A Minibinder for a Phage Protein

A proline set within a helix is the landmark of this site on the target, a phage protein. Nearby lie an exposed strand and a loop bearing a lysine, and an 80-residue minibinder is modelled against all three. Every structure and binding effect described here is inferred by computation, not measured.

The target sequence is: MLELSIENIIKPMKTQGKTRVTGSIGDQAIRINLDGLVIHYNGQGLLLETIPGTYGGKRYFFVCPDCERRCRKLFKASHAFACGSCQKVHQATLNRSKTDCCYYWQLAFKECLKVNPEARHIHGYYSRDDFPKRPKYMRLTKYLYHWRRFHYYMDKGDRYWL

The starting binder sequence is: QPSLYVKKTKNGQFLLLPFTDDEEEESEELFRRAGRIGAIAVRRMKELPPSDEPIVIELPSFEPAAVDAALEAAVAARRQ

Co-folded model of the target and the binder:
């Protein structure tokens, strides 16, 4: 996963006394404009903002494209940059193998474990009829949330089974 | 004097920033050339062991041939 650190960009530019540069990451161009508070990379414009620095300069931050929070780092998993918190949500979605039935069956089993930590499965498959009973301590809405996710993942896994 | 700042990212790609005393850095040719320079750097810098330290390389120009020669020399100098 590509990680952009604002300090890794600002430090060399300050050393050279530059506010604009066109460079690259891998074989893709990156255009940095500190006066315009924008970085262009791979078809995405990444907004910056500043606050006053301790020594009278400016401190630069990314503005997360997803949550708009000020951040020092952006991460790119597949197609878009976001802060670490937003990328954890995207990465959980994007790291699934869409063609691997066992992957989705494992996700279904993880939903069972959230309801009953002692759940077991046979040969890497959990029966649709064996979704755990609701524990006394678990709210019905939380139980149904896991039940719906379990069936969603089971359906997805079964669709990729020949 | 043109120079090239090179830093390996954590995912194994290279951040390259060309610096020059000439203030005209926004041309479409420079933008297009930056991609070619990046491809050259990926090829040459893969021969070095992993390092978080950036490298600054002085160049006669940002022409692809000059960049390739300078990176080849920098790699050779660091292999000892």
């Amino acid at each position: 996963m590509l990680e952009l650190s604002i300090e890794n960009i600002i430090k060399p530019m300050k050393t050279q006394g530059k506010t604009r540069v066109t460079g690259s990451i891998g074989d893709q161009a990156i255009r940095i404009n500190l006066d315009g508070l924008v970085i262009h990379y791979n078809g995405q414009g990444l907004l910056l903002e500043t606050i006053p620095g301790t020594y009278g300069g400016k401190r630069y931050f990314f503005v997360c494209p997803d949550c708009e929070r000020r951040c020092r780092k952006l991460f790119k998993a597949s197609h878009a940059f976001a802060c670490g918190s937003c990328q954890k949500v995207h990465q959980a979605t994007l790291n699934r193998s869409k063609t691997d039935c066992c992957y989705y069956w494992q996700l279904a089993f993880k939903e069972c474990l959230k309801v009953n930590p002692e759940a077991r499965h046979i040969h890497g498959y959990y029966s649709r009829d064996d979704f755990p009973k609701r524990p006394k301590y678990m709210r019905l809405t939380k139980y149904l949330y896991h039940w719906r996710r379990f069936h969603y993942y089971m359906d997805k896994g079964d669709r990729y089974w020949l | 004097q043109p120079s090239l700042y090179v830093k390996k990212t954590k995912n194994g790609q290279f951040l390259l920033l060309p610096f020059t005393d000439d203030e005209e850095e926004e041309s479409e040719e420079l933008f297009r050339r930056a991609g070619r320079i990046g491809a050259i750097a990926v090829r040459r810098m893969k021969e070095l062991p992993p390092s978080d330290e950036p490298i600054v390389i002085e160049l006669p120009s940002f022409e692809p041939a000059a960049v390739d020669a300078a990176l080849e020399a920098a790699v050779a100098a660091r292999r000892q």

Each candidate is a mutation of the parent, meaning the best design so far, and is judged against it. Mutations are always in the binder.

Binder F19, on strand 2, nestles among target P12, M13, Q16, K18 and V21. Does F19->Q hurt binding? Yes, predicted binding suffers, and the starting design remains the parent. The candidate cannot be placed reliably on the target, probably because a polar amide is a poor substitute for an aromatic ring in this largely nonpolar pocket.

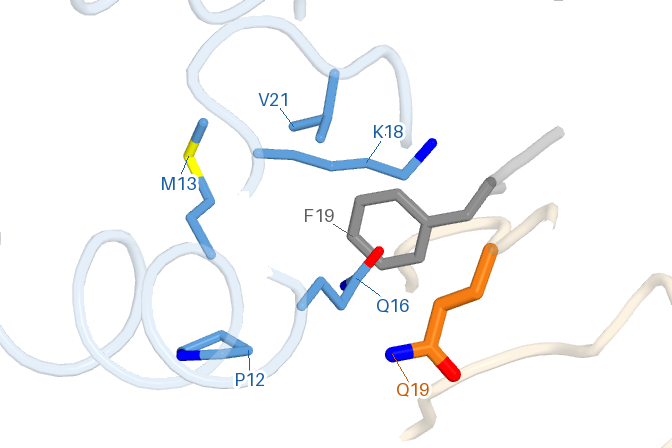
F19->Q is shown with the old side chain in gray, the new one in orange, and target P12, M13, Q16, K18 and V21 in blue. Each close-up shows one of several predicted models, with close polar atoms joined by dashes; some don't hold up in repeat predictions, and the text doesn't count them.

Binder L16, also on strand 2, forms a backbone hydrogen bond with target S24. Does L16->N improve complementarity? No, modelled binding worsens greatly, with no dependable binding arrangement. Asparagine has the same backbone groups but favors strands less, so it may undermine the strand that presents them.

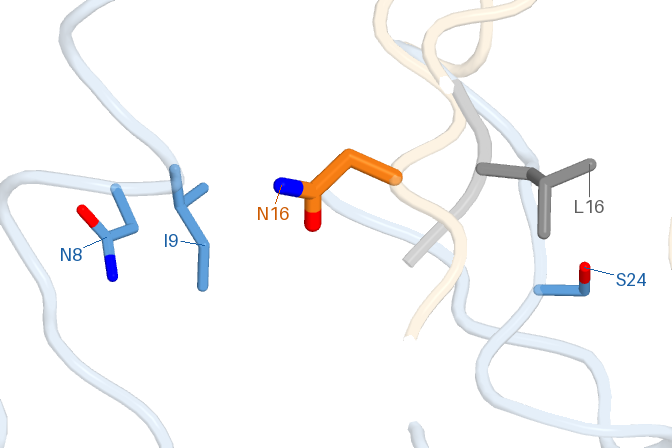
L16->N is laid onto the parent's pose, with target N8, I9 and S24.

Binder A34, in helix 1, grazes target T22, G23 and S24. Is binding diminished in the A34->T candidate? Yes, it is predicted to fall sharply, and the binder's position becomes uncertain. A branched side chain may crowd the space between this helix and the target strand, and threonine also suits helices less than alanine does.

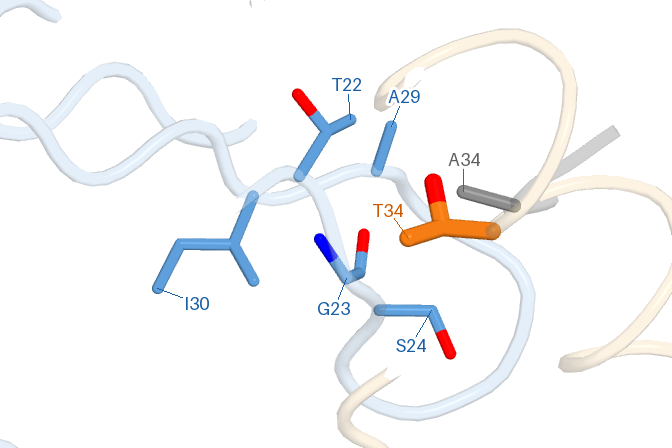
A34->T is laid onto the parent's pose, with target T22, G23, S24, A29 and I30.

Binder L15, on strand 2, rests against target I25. Is L15->D a gain-of-affinity mutation? No, it greatly reduces predicted affinity. No convincing complex emerges, plausibly because aspartate removes a hydrophobic contact and puts a charge beside a nonpolar side chain.

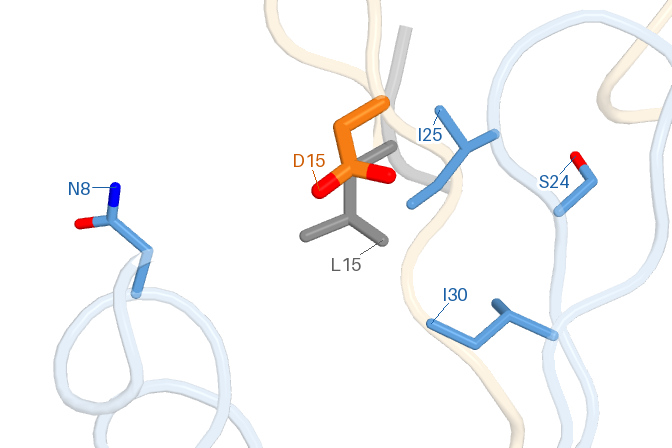
L15->D is laid onto the parent's pose, with target N8, S24, I25 and I30.

Does L16->S, at the binder residue whose backbone pairs with target S24, hurt binding? Yes, computed binding suffers badly. The model settles on no clear placement, and small, polar serine probably lacks the bulk with which leucine steadies strand 2.

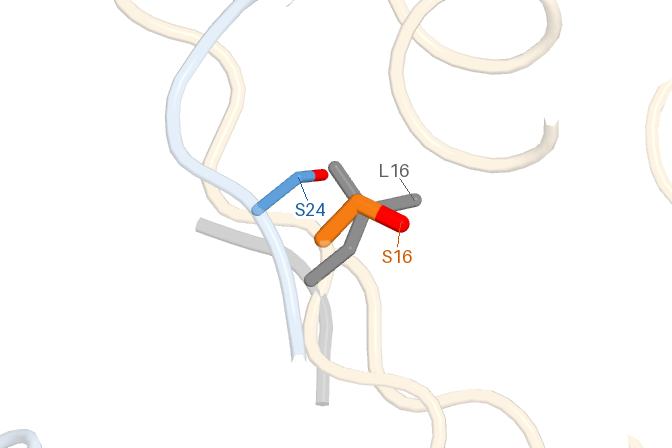
L16->S is laid onto the parent's pose, with target S24.

Is binding diminished by L16->K, which puts a long, charged side chain on that same partner of target S24? Yes, predicted binding is greatly diminished, and the binder again has no reliable position. Length alone does not seem to replace leucine's compact, nonpolar shape.

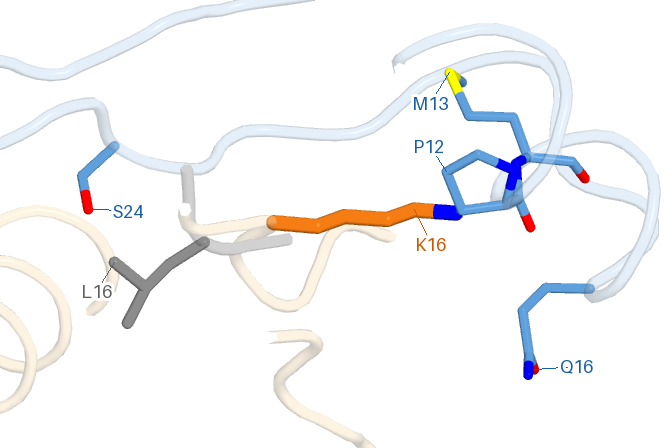
L16->K is laid onto the parent's pose, with target P12, M13, Q16 and S24.

Binder G35, in helix 1, only just reaches target D27. Is G35->D a gain-of-affinity mutation? Yes, predicted affinity improves greatly, and this candidate becomes the parent. D35 merely brushes target A29, while binder L17 gains a contact with target I32. The aspartate's own contacts do not explain the gain, which may come from a firmer helix or a shift in how the binder sits.

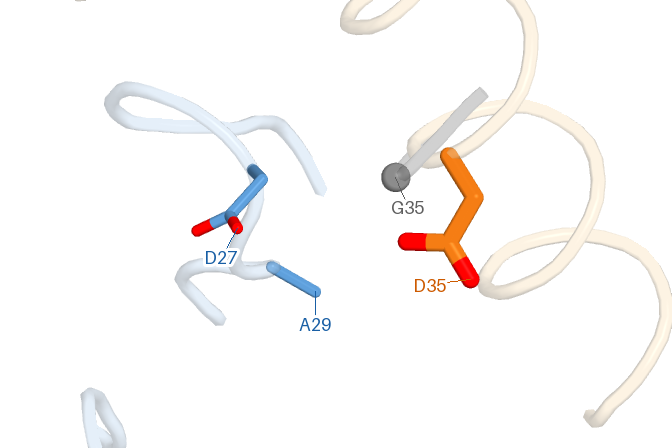
G35->D is shown with target D27 and A29.

With D35 in place, binder L16 still pairs with the backbone of target S24. Does L16->K hurt binding in this parent? Yes, predicted binding suffers severely, and no trustworthy complex results. The change in the helix apparently cannot offset the loss of this leucine.

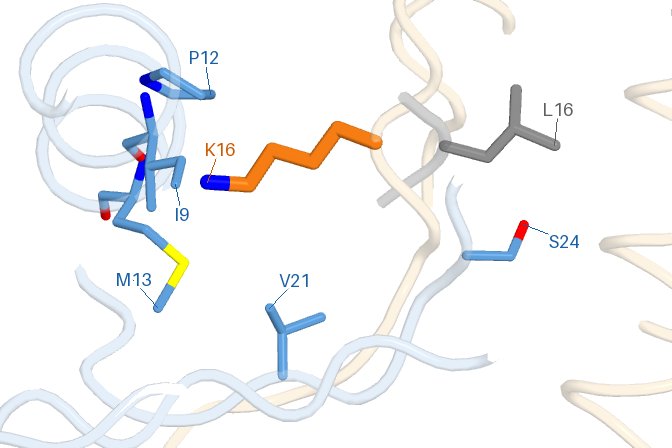
L16->K is laid onto the parent's pose, with target I9, P12, M13, V21 and S24.

Binder E25, in the loop after strand 2, forms a salt bridge with target R20. Does E25->A improve complementarity? No, modelled binding worsens, so E25 stays. Alanine makes no lasting target contact, and binder L17 loses target I32. Binder D21 gains a salt bridge with target K18, but this seems too little to repay the losses.

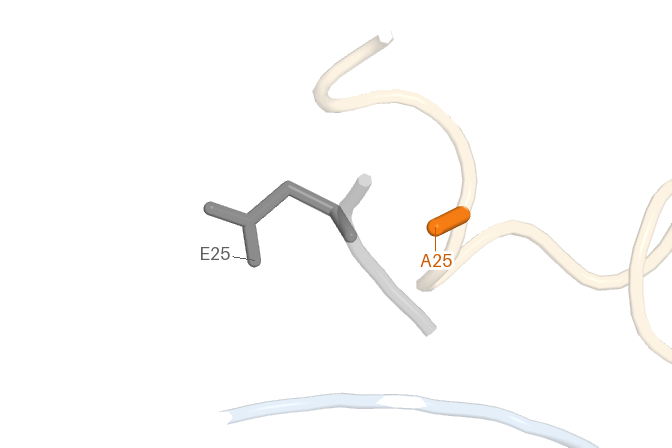
E25->A is shown with the parent laid onto the new pose and no target residue close enough to draw.

Binder K10, in the loop between strands 1 and 2, lies against target E3 and forms a salt bridge with it, but is also near the like charge of target K73. Is binding diminished in the K10->Y candidate? Yes, predicted binding drops steeply. Tyrosine still touches E3 but cannot pair charges with it, and binder T9, N11 and L17 lose their contacts with target L2, M1 and I32, respectively. These losses probably outweigh any relief from repulsion.

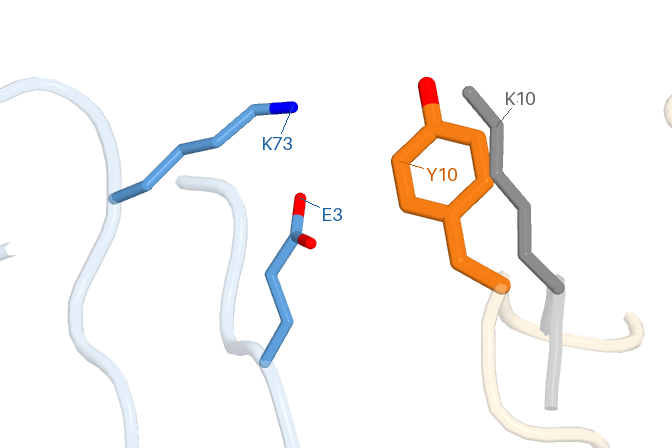
K10->Y is shown with target E3 and K73.

Binder T9, on strand 1, leans on target L2. Is T9->V a gain-of-affinity mutation? No, it reduces expected affinity. Valine keeps that contact, but binder K10 loses both its salt bridge with target E3 and its closeness to target K73, and binder N11 leaves target M1. Trading a hydroxyl for a methyl may reposition the adjoining loop.

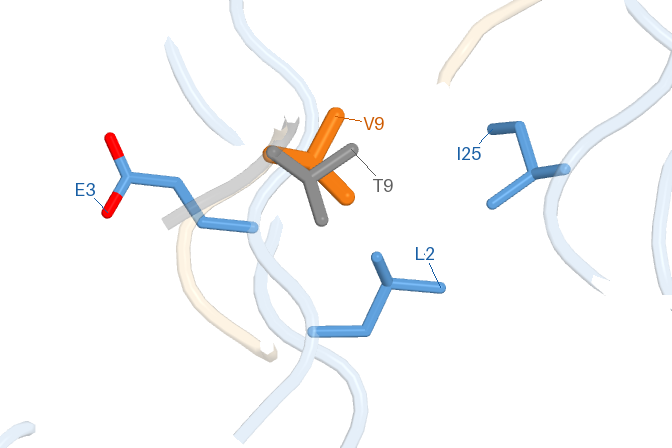
T9->V is shown with target L2, E3 and I25.

Binder D21, in the loop after strand 2, makes only glancing contact with target K18. Does the charge reversal D21->K hurt binding? Yes, predicted binding suffers greatly, and the parent still carries only G35->D. The new lysine also just skims K18. Binder E23 and V42 gain contacts with target K18 and G26, while binder T9 and L17 lose target L2 and I32. A positive charge is probably unwelcome near target K18 and R20, even with little direct contact.

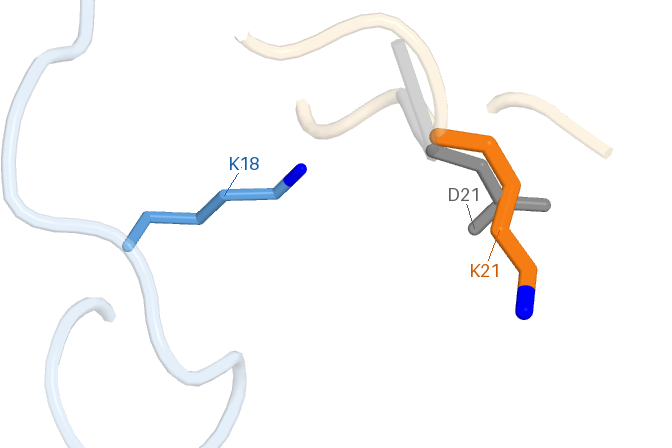
D21->K is shown with target K18.

Binder P18, on strand 2, sits against target T22 and G23. Does P18->L improve complementarity? Yes, modelled binding improves, and the new parent carries G35->D/P18->L. L18 touches target T22 and forms a backbone hydrogen bond with it. Proline lacks a backbone NH, so leucine likely helps by letting the strand pairing extend. Elsewhere, binder Q13 gains target L2 and E3 as binder T9 and K10 release them, and binder L15 gains target N8.

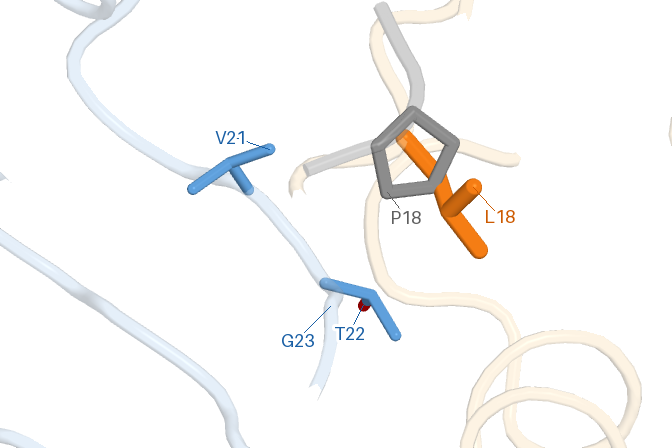
P18->L is shown with target V21, T22 and G23.

Binder D35, in helix 1, now lightly brushes target D27 and A29. Is binding diminished by the reversion D35->G? No, predicted binding is enhanced, and this candidate becomes the parent. Glycine has the same faint contacts. Binder E25 now lies against target R20 and binder E26 forms a salt bridge with it, while binder L18 loses its packing against target T22. Contacts at position 35 do not explain the result, and the preference there appears to depend on whether binder residue 18 is proline or leucine.

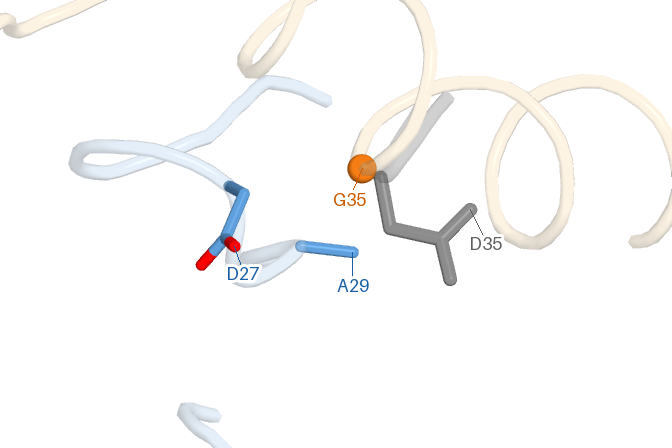
D35->G is shown with target D27 and A29.

In this parent, binder loop residue E25 forms a salt bridge with target K18, rests on target R20 and has a backbone hydrogen bond to target T22. Is E25->D a gain-of-affinity mutation? No, predicted affinity is about the same, and the parent keeps E25. Aspartate preserves these interactions, suggesting that the loop can accommodate a shorter side chain with the same charge.

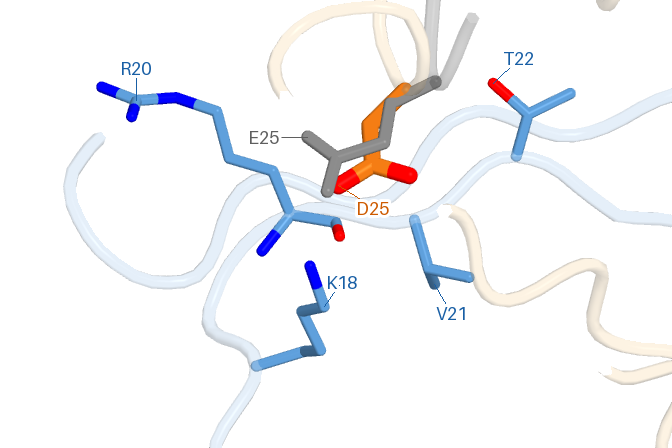
E25->D is shown with target K18, R20, V21 and T22.

Binder F19 still fills the pocket of target P12, M13, Q16, K18 and V21. Does F19->R hurt binding? Yes, computed binding suffers heavily. Arginine touches and hydrogen bonds to Q16 but gives up the rest of the pocket. Binder Y5, Q13 and L15 pick up target Q16, I25 and P12, respectively, while Q13 leaves target L2 and E3 and binder K7 loses its hydrogen bond to target N8. As with glutamine, a polar side chain seems unable to replace the ring's broad hydrophobic contact.

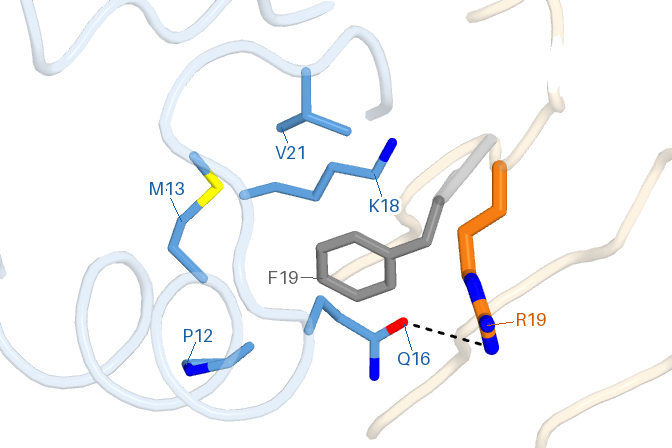
F19->R is shown with target P12, M13, Q16, K18 and V21.

Binder L16 now touches target G23 as well as pairing with target S24. Does L16->Y improve complementarity? No, modelled binding worsens greatly. Tyrosine keeps the backbone bond but loses G23. Binder Q13 loses its hold on target E3, and binder K7 touches target N8 without its hydrogen bond, although binder N11 gains a hydrogen bond to the backbone of target M1 and binder L18 packs against target T22 again. Together with asparagine, serine and lysine, this suggests that both leucine's size and its nonpolar character help seat the strand.

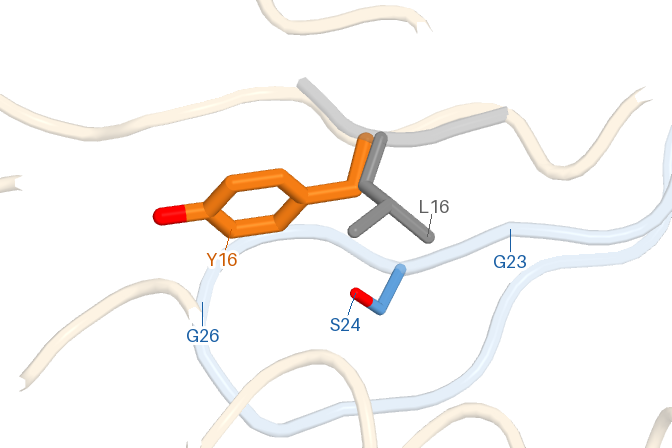
L16->Y is shown with target G23, S24 and G26.

The best design overall is the parent produced by D35->G. Because position 35 is back to glycine, it differs from the start only by P18->L, and it is predicted to bind far better than the start, with a confidently modelled interface.

Its sequence is: QPSLYVKKTKNGQFLLLLFTDDEEEESEELFRRAGRIGAIAVRRMKELPPSDEPIVIELPSFEPAAVDAALEAAVAARRQ

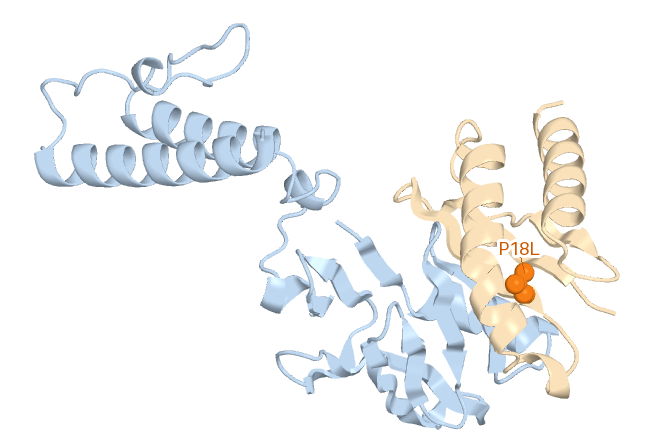
The final complex is shown with the target in pale blue, the binder in pale orange and the side chain changed by P18->L as orange spheres.

Against this target, the predictions favor a binder strand that pairs with the target's exposed strand, with the backbones of binder F14, L16 and L18 bonded to target G26, T22 and, between them, S24. They favor leucine over proline at binder position 18, and leucine at 16 over every polar, charged or aromatic replacement tried. Hydrophobic side chains complete this strand: binder L15 meets target N8 and I9, binder L17 meets target P12 and V21, and the ring of binder F19 fills the pocket beside target P12. Aspartate at 15 and glutamine or arginine at 19 are disfavored.

Around that core, the predictions favor acidic binder residues facing the target's positive charges, with D22, E25 and E26 near target K18 and R20, and E28 near target R31. Either acid serves at binder position 25, whereas alanine there and lysine at 21 are best avoided. In helix 1, binder F31 covers target T22 and A29 to R31, small alanine is preferred to threonine at 34, and the choice at 35 depends on context, with glycine favored alongside L18. Near the target's N-terminus, the predictions favor binder T9 over valine and K10 over tyrosine, though both comparisons come from a parent that still has P18.